# Replacements in an antibody Fv against UPF0235 protein H8F25_00490

The target was UPF0235 protein H8F25_00490 from Synechococcaceae.

Target sequence: MTGHRHRSPSRHNATAAEHQEEGAKALAVWIQPRASRDAVVGEREGMVAIRLQAPPVDGAANAALLRFLARRLGCPTTAVQLLRGERSRCKWVAVEGVPAAELKRRLLALGDT

Starting Fv, numbered sequentially along each chain: VH: QVQLLESGAELARPGASVKLSCKASGYNFKYYTMQWVRQRPGQGLEWIGAIWPSIGSPRYSQKFKGKATLTADTSSSTASMQLSSLASEDSAVYYCARFTNYRLYWGQGTSVTVSS VL: DIQMTQSPSSLSASLGGKVTITCKANQDIDGDLAWYQHKPGKGPRLLIYYASTRASGISSRFSGSGSGRDYSFSISNLEPEDAATYYCLQLYSYPLTFGGGTKLEIK

Backbone model:
Amino acid sequence: MTGHRHRSPSRHNATAAEHQEEGAKALAVWIQPRASRDAVVGEREGMVAIRLQAPPVDGAANAALLRFLARRLGCPTTAVQLLRGERSRCKWVAVEGVPAAELKRRLLALGDT
Amino acid sequence: QVQLLESGAELARPGASVKLSCKASGYNFKYYTMQWVRQRPGQGLEWIGAIWPSIGSPRYSQKFKGKATLTADTSSSTASMQLSSLASEDSAVYYCARFTNYRLYWGQGTSVTVSS
Amino acid sequence: DIQMTQSPSSLSASLGGKVTITCKANQDIDGDLAWYQHKPGKGPRLLIYYASTRASGISSRFSGSGSGRDYSFSISNLEPEDAATYYCLQLYSYPLTFGGGTKLEIK
């Protein structure tokens, strides 16, 4: 059952699966800067919440985020891409060939260990 | 704690195929990429490719496309590499390695000898 | 692809001495570089990662430094068991690439 809102179907749109795959390639993360440690905190409003020691300015926080994620996922830094949110605490990241839902699952399951 | 147990030495004829295995323990196998590397006699180390076990999505060095096929079985925590159409230049020691935290942790290697 | 140029390809040194090996990348790799010791019949042994951090259990005789494109690795107070081939590895981008190796002989 959908939530409290009714949605009209459309016969001309791509399938729900196709839309989900296109929109699901980027994972939304929410950044808490100036933390004592880099860590996955949990989930906040559907996003993965991440604490970073780096200050919240320009490229330093972004570089720290990409390195942290690559470390957790066991891949080279450049395999993790920042797609949107360069100047925002809400950022969208992707790993080529990995669905956003899988990235989310891995980050939340690995925790801060 | 973390262990990578590689399969035993292989002796093969030219044109044959072999499948090397790497059984992982001591960490969550499905969440970290497994890398494969070889060393031919008297040569340096060469990267072959990597696989994401939970997805089964491999990537390959250009040199090894068509030669190597990487797979992973998360139920047994085992990564495998099949080498096809073996030739003498495929004689080497083959390693699996877990990639984490800016470094690789290696298995002991599997020797493959191709002789006519 | 990132190319790693390792120098020298071989060297010979006396017990108690010091050696230095270099790796130069053809682009900035942001310190994502590791150094490995490799002896015949064994898997490579991690010595240094992230350019300068010693792996657990590795003697302070081994050290690494560098940033950007230029990296160095040194062994001081050479011991007989240091005879091996040494490799740098960049872990910044796929494909992962190694230096050509340095064969160290102890006289």

All structures and effects on binding described here were predicted by computation, not measured.

## VL Y92F

VL Y92 lay against target T77 and T78 and hydrogen-bonded to both through its backbone. Its replacement with phenylalanine was predicted to be tolerated, ranking level with the starting design, and was not kept. VL F92 made the same contacts, suggesting that the backbone and ring did the work and the hydroxyl added little.

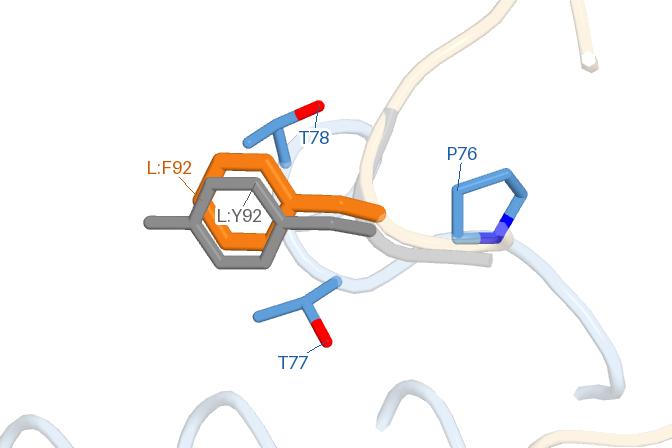
VL Y92F with target P76, T77 and T78, showing the old side chain in gray, the new in orange and the target residues in blue. The close-ups each come from a single predicted structure, whose polar contacts are dashed; the discussion ignores those that don't recur across predictions.

## VH Y31W

VH Y31, which rested against target R106, A109 and L110, became tryptophan. The ranking hardly moved, and the starting design stayed in place. VH W31 packed only against target A109 but formed a backbone hydrogen bond to R106, which may have offset the lost packing.

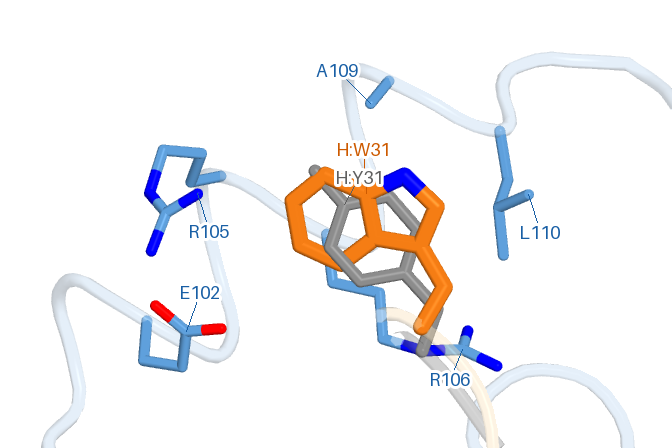
VH Y31W with target E102, R105, R106, A109 and L110.

## VH Y31D

The same CDR-H1 tyrosine, lying on target R106, A109 and L110, was changed to aspartate. This mutant ranked better and became the best design so far.

VH D31 formed a salt bridge with target R105 and a backbone hydrogen bond to R106. VH K30 also engaged target R105, and VH W52 reached target E102, while packing was lost between VH Y102 and target R67 and between VL S93 and target T78. A negative charge probably suited this arginine-bearing helix better than either aromatic side chain.

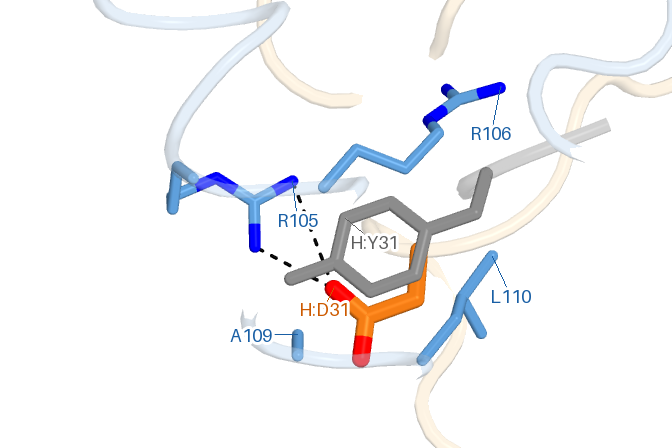
VH Y31D with target R105, R106, A109 and L110.

## VH N101S

Serine replaced VH N101, which leaned on target R71 and shared a backbone-to-backbone hydrogen bond with it. The replacement was predicted to be tolerated, with no gain over the best design so far, and was set aside. VH S101 lost the bond but still touched target R71, and packing shifted elsewhere. The asparagine amide appeared dispensable.

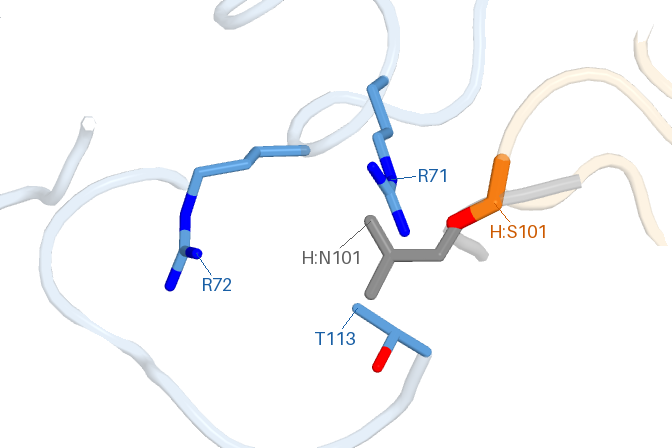
VH N101S with target R71, R72 and T113.

## VH F99N

VH F99 in CDR-H3, which sat against target G74, became asparagine. The replacement was predicted to be advantageous and was carried forward with VH Y31D.

VH N99 stayed against target G74 and added a hydrogen bond to its backbone. VH Y102 gained packing with target A70 and a bond to the backbone of target C75, although some contacts disappeared, including the backbone bond between VH N101 and target R71. Glycine leaves the main chain accessible, so an amide plausibly matched this loop better than a nonpolar ring.

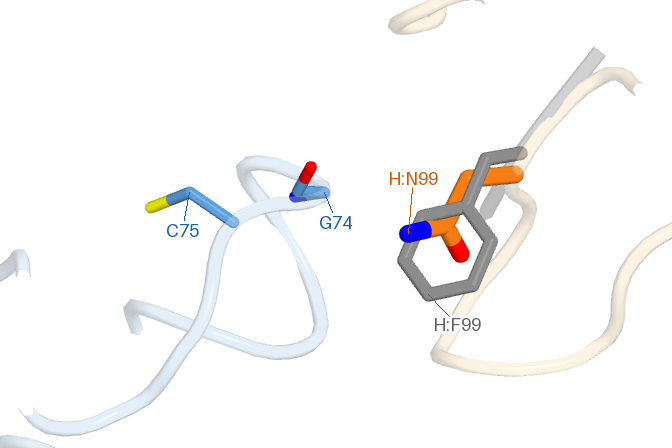
VH F99N with target G74 and C75.

## VH W52A

VH W52 in CDR-H2 spanned target L73, C75, V98, E102, L103 and R106, and was cut back to alanine. The mutant ranked far worse than the best design so far. It could not be placed reliably on the target, probably because a methyl group could not cover the largely nonpolar patch beneath the indole.

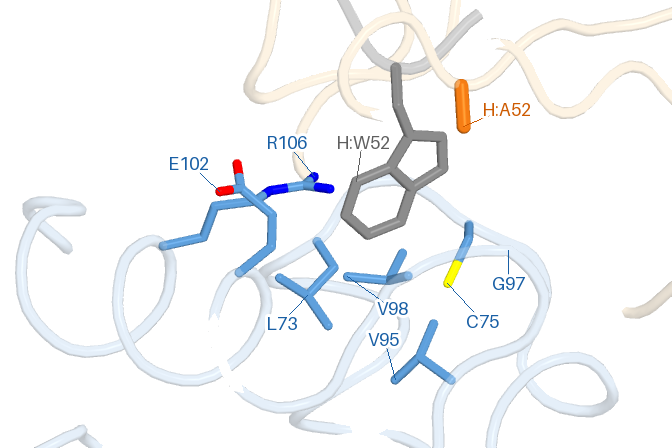
VH W52A with target L73, C75, V95, G97, V98, E102 and R106.

## VH I55F

Phenylalanine took the place of VH I55, which contacted target V98 and E102. This was predicted to be damaging. VH F55 kept target E102 but traded V98 for P99, and VH W52 lost touch with target C75. The larger, flat ring seemed to fit beside the tryptophan less well than the branched chain had.

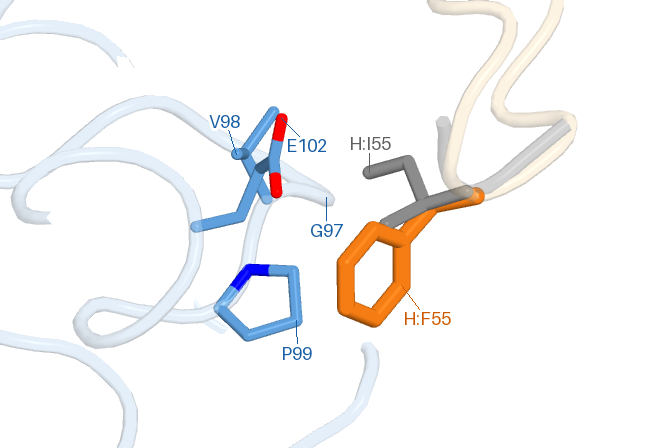
VH I55F with target G97, V98, P99 and E102.

## VL D32L

In the best design so far, VL D32 formed a salt bridge with target R71 and a hydrogen bond with T77. Replacing it with leucine was predicted to be severely damaging. No dependable binding arrangement emerged. Leucine is roughly similar in shape but can make neither interaction, which pointed to the loss of the carboxylate.

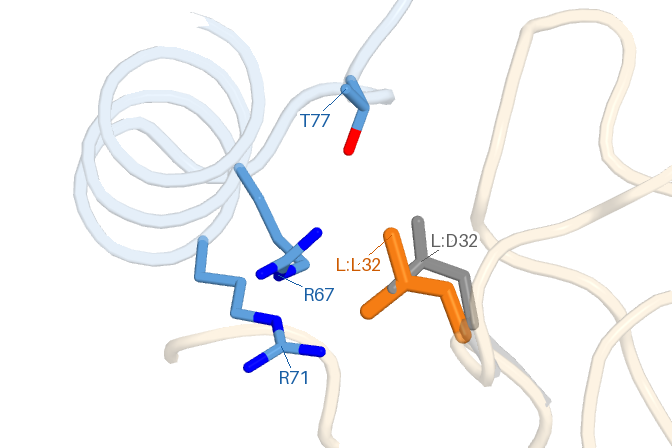
VL D32L, overlaid on the earlier design's pose, with target R67, R71 and T77.

## VL L96N

VL L96 in CDR-L3, which only grazed target P76, became asparagine. The mutant ranked far worse. VL N96 hydrogen-bonded to target T78, but the Fv sat differently on the target. The faint original contact did not explain so large a penalty; the leucine may have supported the junction between VH and VL.

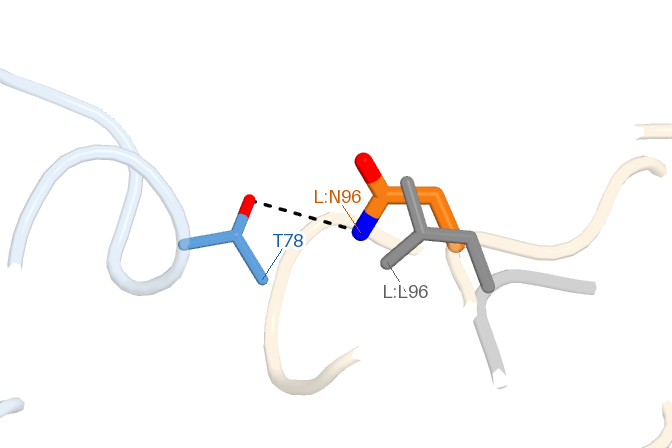
VL L96N with target T78, the earlier binder overlaid on the mutant's pose.

## VL D32W

VL D32, the partner of target R71 and T77, was changed to tryptophan. This ranked far worse than the best design so far. The Fv adopted another pose, with VL W32 against target C75 and P76. Together with the leucine mutant, this suggested that hydrophobic contact could not substitute for the aspartate's polar interactions.

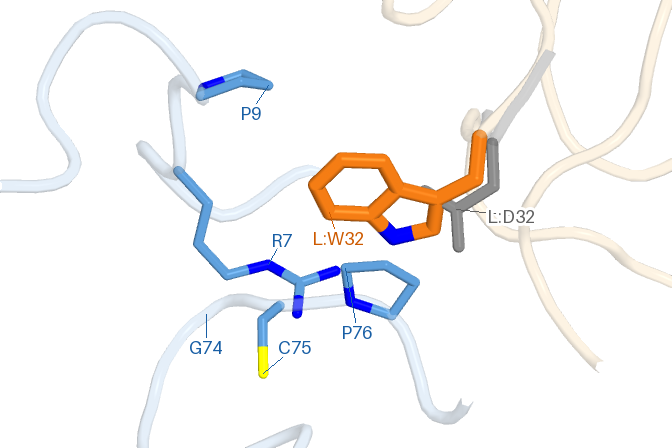
VL D32W with target R7, P9, G74, C75 and P76, the earlier binder overlaid on the mutant's pose.

## VL L91F

VL L91, in marginal contact with target P76 and T77, was enlarged to phenylalanine. The replacement was predicted to be highly damaging, and the Fv's position on the target became uncertain. The contacts offered no clear cause, though the ring might have crowded neighbouring binder loops.

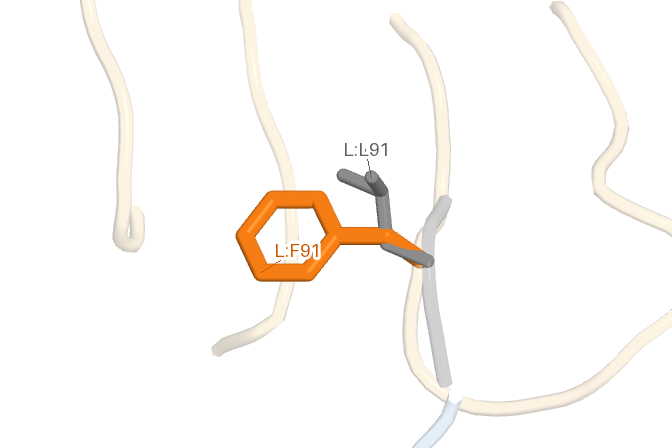
VL L91F, overlaid on the earlier design's pose, with no target residue near enough to draw.

## VL Y50Q

Glutamine replaced VL Y50, which lay along target R71. The mutant ranked far worse. VL Q50 only brushed target R71, G74 and C75, while VH Y102 picked up target P76 and VL S93 lost its packing with target T78. An aromatic ring probably gave the arginine a broad surface that a flexible amide could not supply.

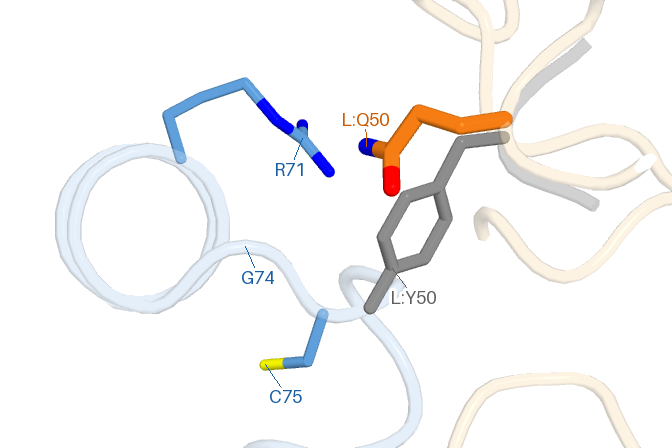
VL Y50Q with target R71, G74 and C75, the earlier binder overlaid on the mutant's pose.

## VH R59Y

VH R59, hydrogen-bonded to the backbone of target E96, became tyrosine. The change was predicted to be damaging. VH Y59 found no lasting contact with the target, although VH N101 regained its backbone bond to target R71. Reaching the target's main chain here may have depended on arginine's length and flexibility.

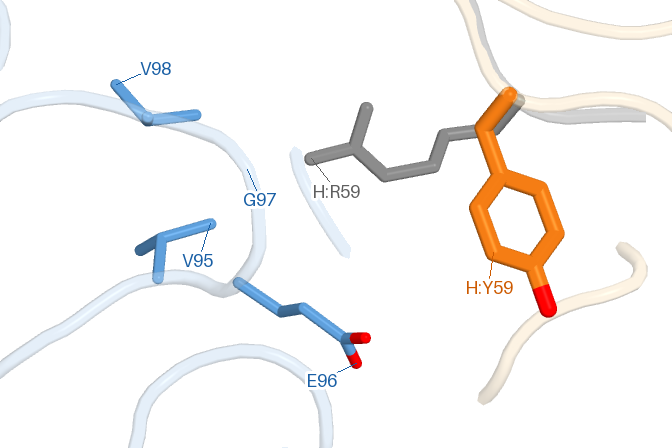
VH R59Y with target V95, E96, G97 and V98.

## VH D31W

VH D31, salt-bridged to target R105, was exchanged for tryptophan. The mutant ranked worse than the best design so far. VH W31 made no consistent target contact, and VH K30 also let go of target R105. Tryptophan had earlier matched tyrosine here, so the penalty probably reflected giving up the aspartate's advantage.

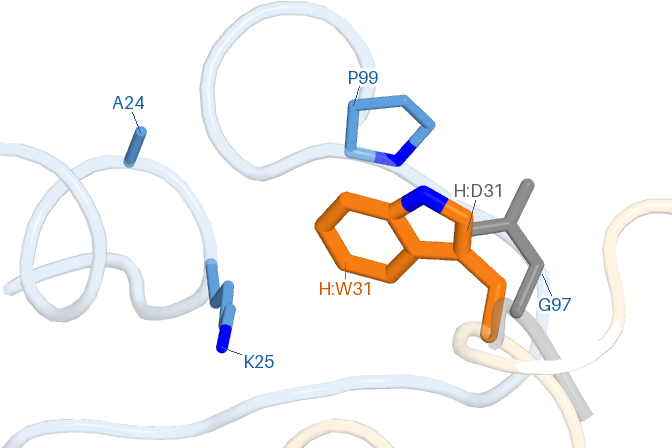
VH D31W with target A24, K25, G97 and P99, the earlier binder overlaid on the mutant's pose.

## VH P53T

VH P53, just within reach of target R106, became threonine. The mutant ranked better, and this replacement joined VH Y31D + F99N in the best design so far.

VH T53 still only skimmed target R106, so its own contacts did not explain the gain. However, VH W52 acquired a hydrogen bond to target E102, and VH K30 a backbone bond to target R106. Removing proline's constraint may have let the adjacent loops settle more favorably.

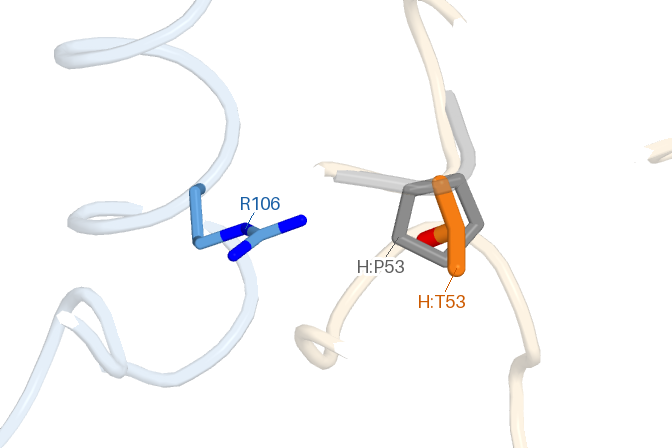
VH P53T with target R106.

## VH Y32I

Isoleucine replaced VH Y32, which rested on target L110. The mutant ranked about level with the best design so far and was not kept. VH I32 touched target R106 and L110 only lightly, while VH T33 gained packing against target G74, perhaps compensating for the missing ring.

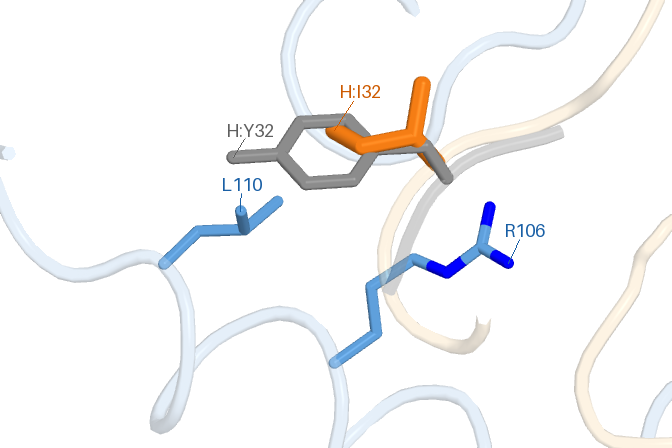
VH Y32I with target R106 and L110.

## VH Y31D + P53T + F99N

The best design overall carried VH Y31D + P53T + F99N, with VL unchanged. It ranked far better than the starting design, and its interface was predicted with confidence.

Final sequence: VH: QVQLLESGAELARPGASVKLSCKASGYNFKDYTMQWVRQRPGQGLEWIGAIWTSIGSPRYSQKFKGKATLTADTSSSTASMQLSSLASEDSAVYYCARNTNYRLYWGQGTSVTVSS VL: DIQMTQSPSSLSASLGGKVTITCKANQDIDGDLAWYQHKPGKGPRLLIYYASTRASGISSRFSGSGSGRDYSFSISNLEPEDAATYYCLQLYSYPLTFGGGTKLEIK

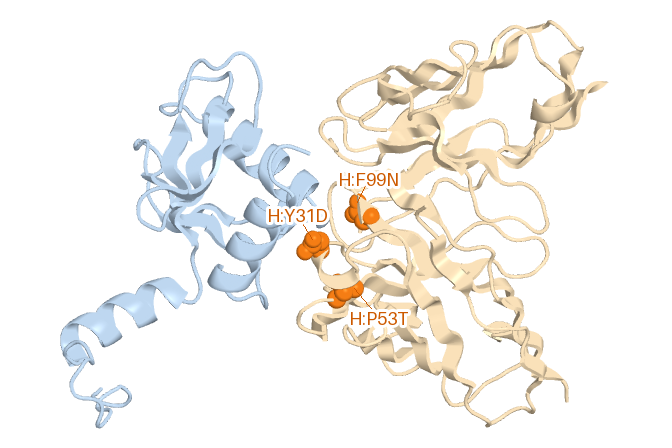
The whole final complex, with the target in pale blue, the binder in pale orange and the side chains of VH Y31D + P53T + F99N as orange spheres.

## What the target wanted from a binder

The predictions favored acidic side chains opposite the target's helical arginines. VH D31 paired with target R105 and VL D32 with target R71, and hydrophobic replacements of either ranked worse. VL D30 paired with target R67 but was never varied. Along the target's loops, the predictions favored side chains that hydrogen-bonded to the main chain: VH N99 at target G74 and VH R59 at target E96.

The preferred packing came from a large aromatic at VH 52 over target L73, V98 and L103, a branched aliphatic at VH 55 beside it, and an aromatic at VL 50 against target R71. Threonine was preferred to proline at VH 53, probably for indirect reasons. VL 92 held target T77 and T78 with or without its hydroxyl, and VH 32 and VH 101 each accepted a smaller side chain.

The predictions argued against shrinking VH W52, removing the ring of VL Y50, or putting rings at VH 55 and VH 59. They also favored leaving VL L91 and L96 alone: both made little contact with the target, yet the replacement tried at each was predicted to be severely damaging.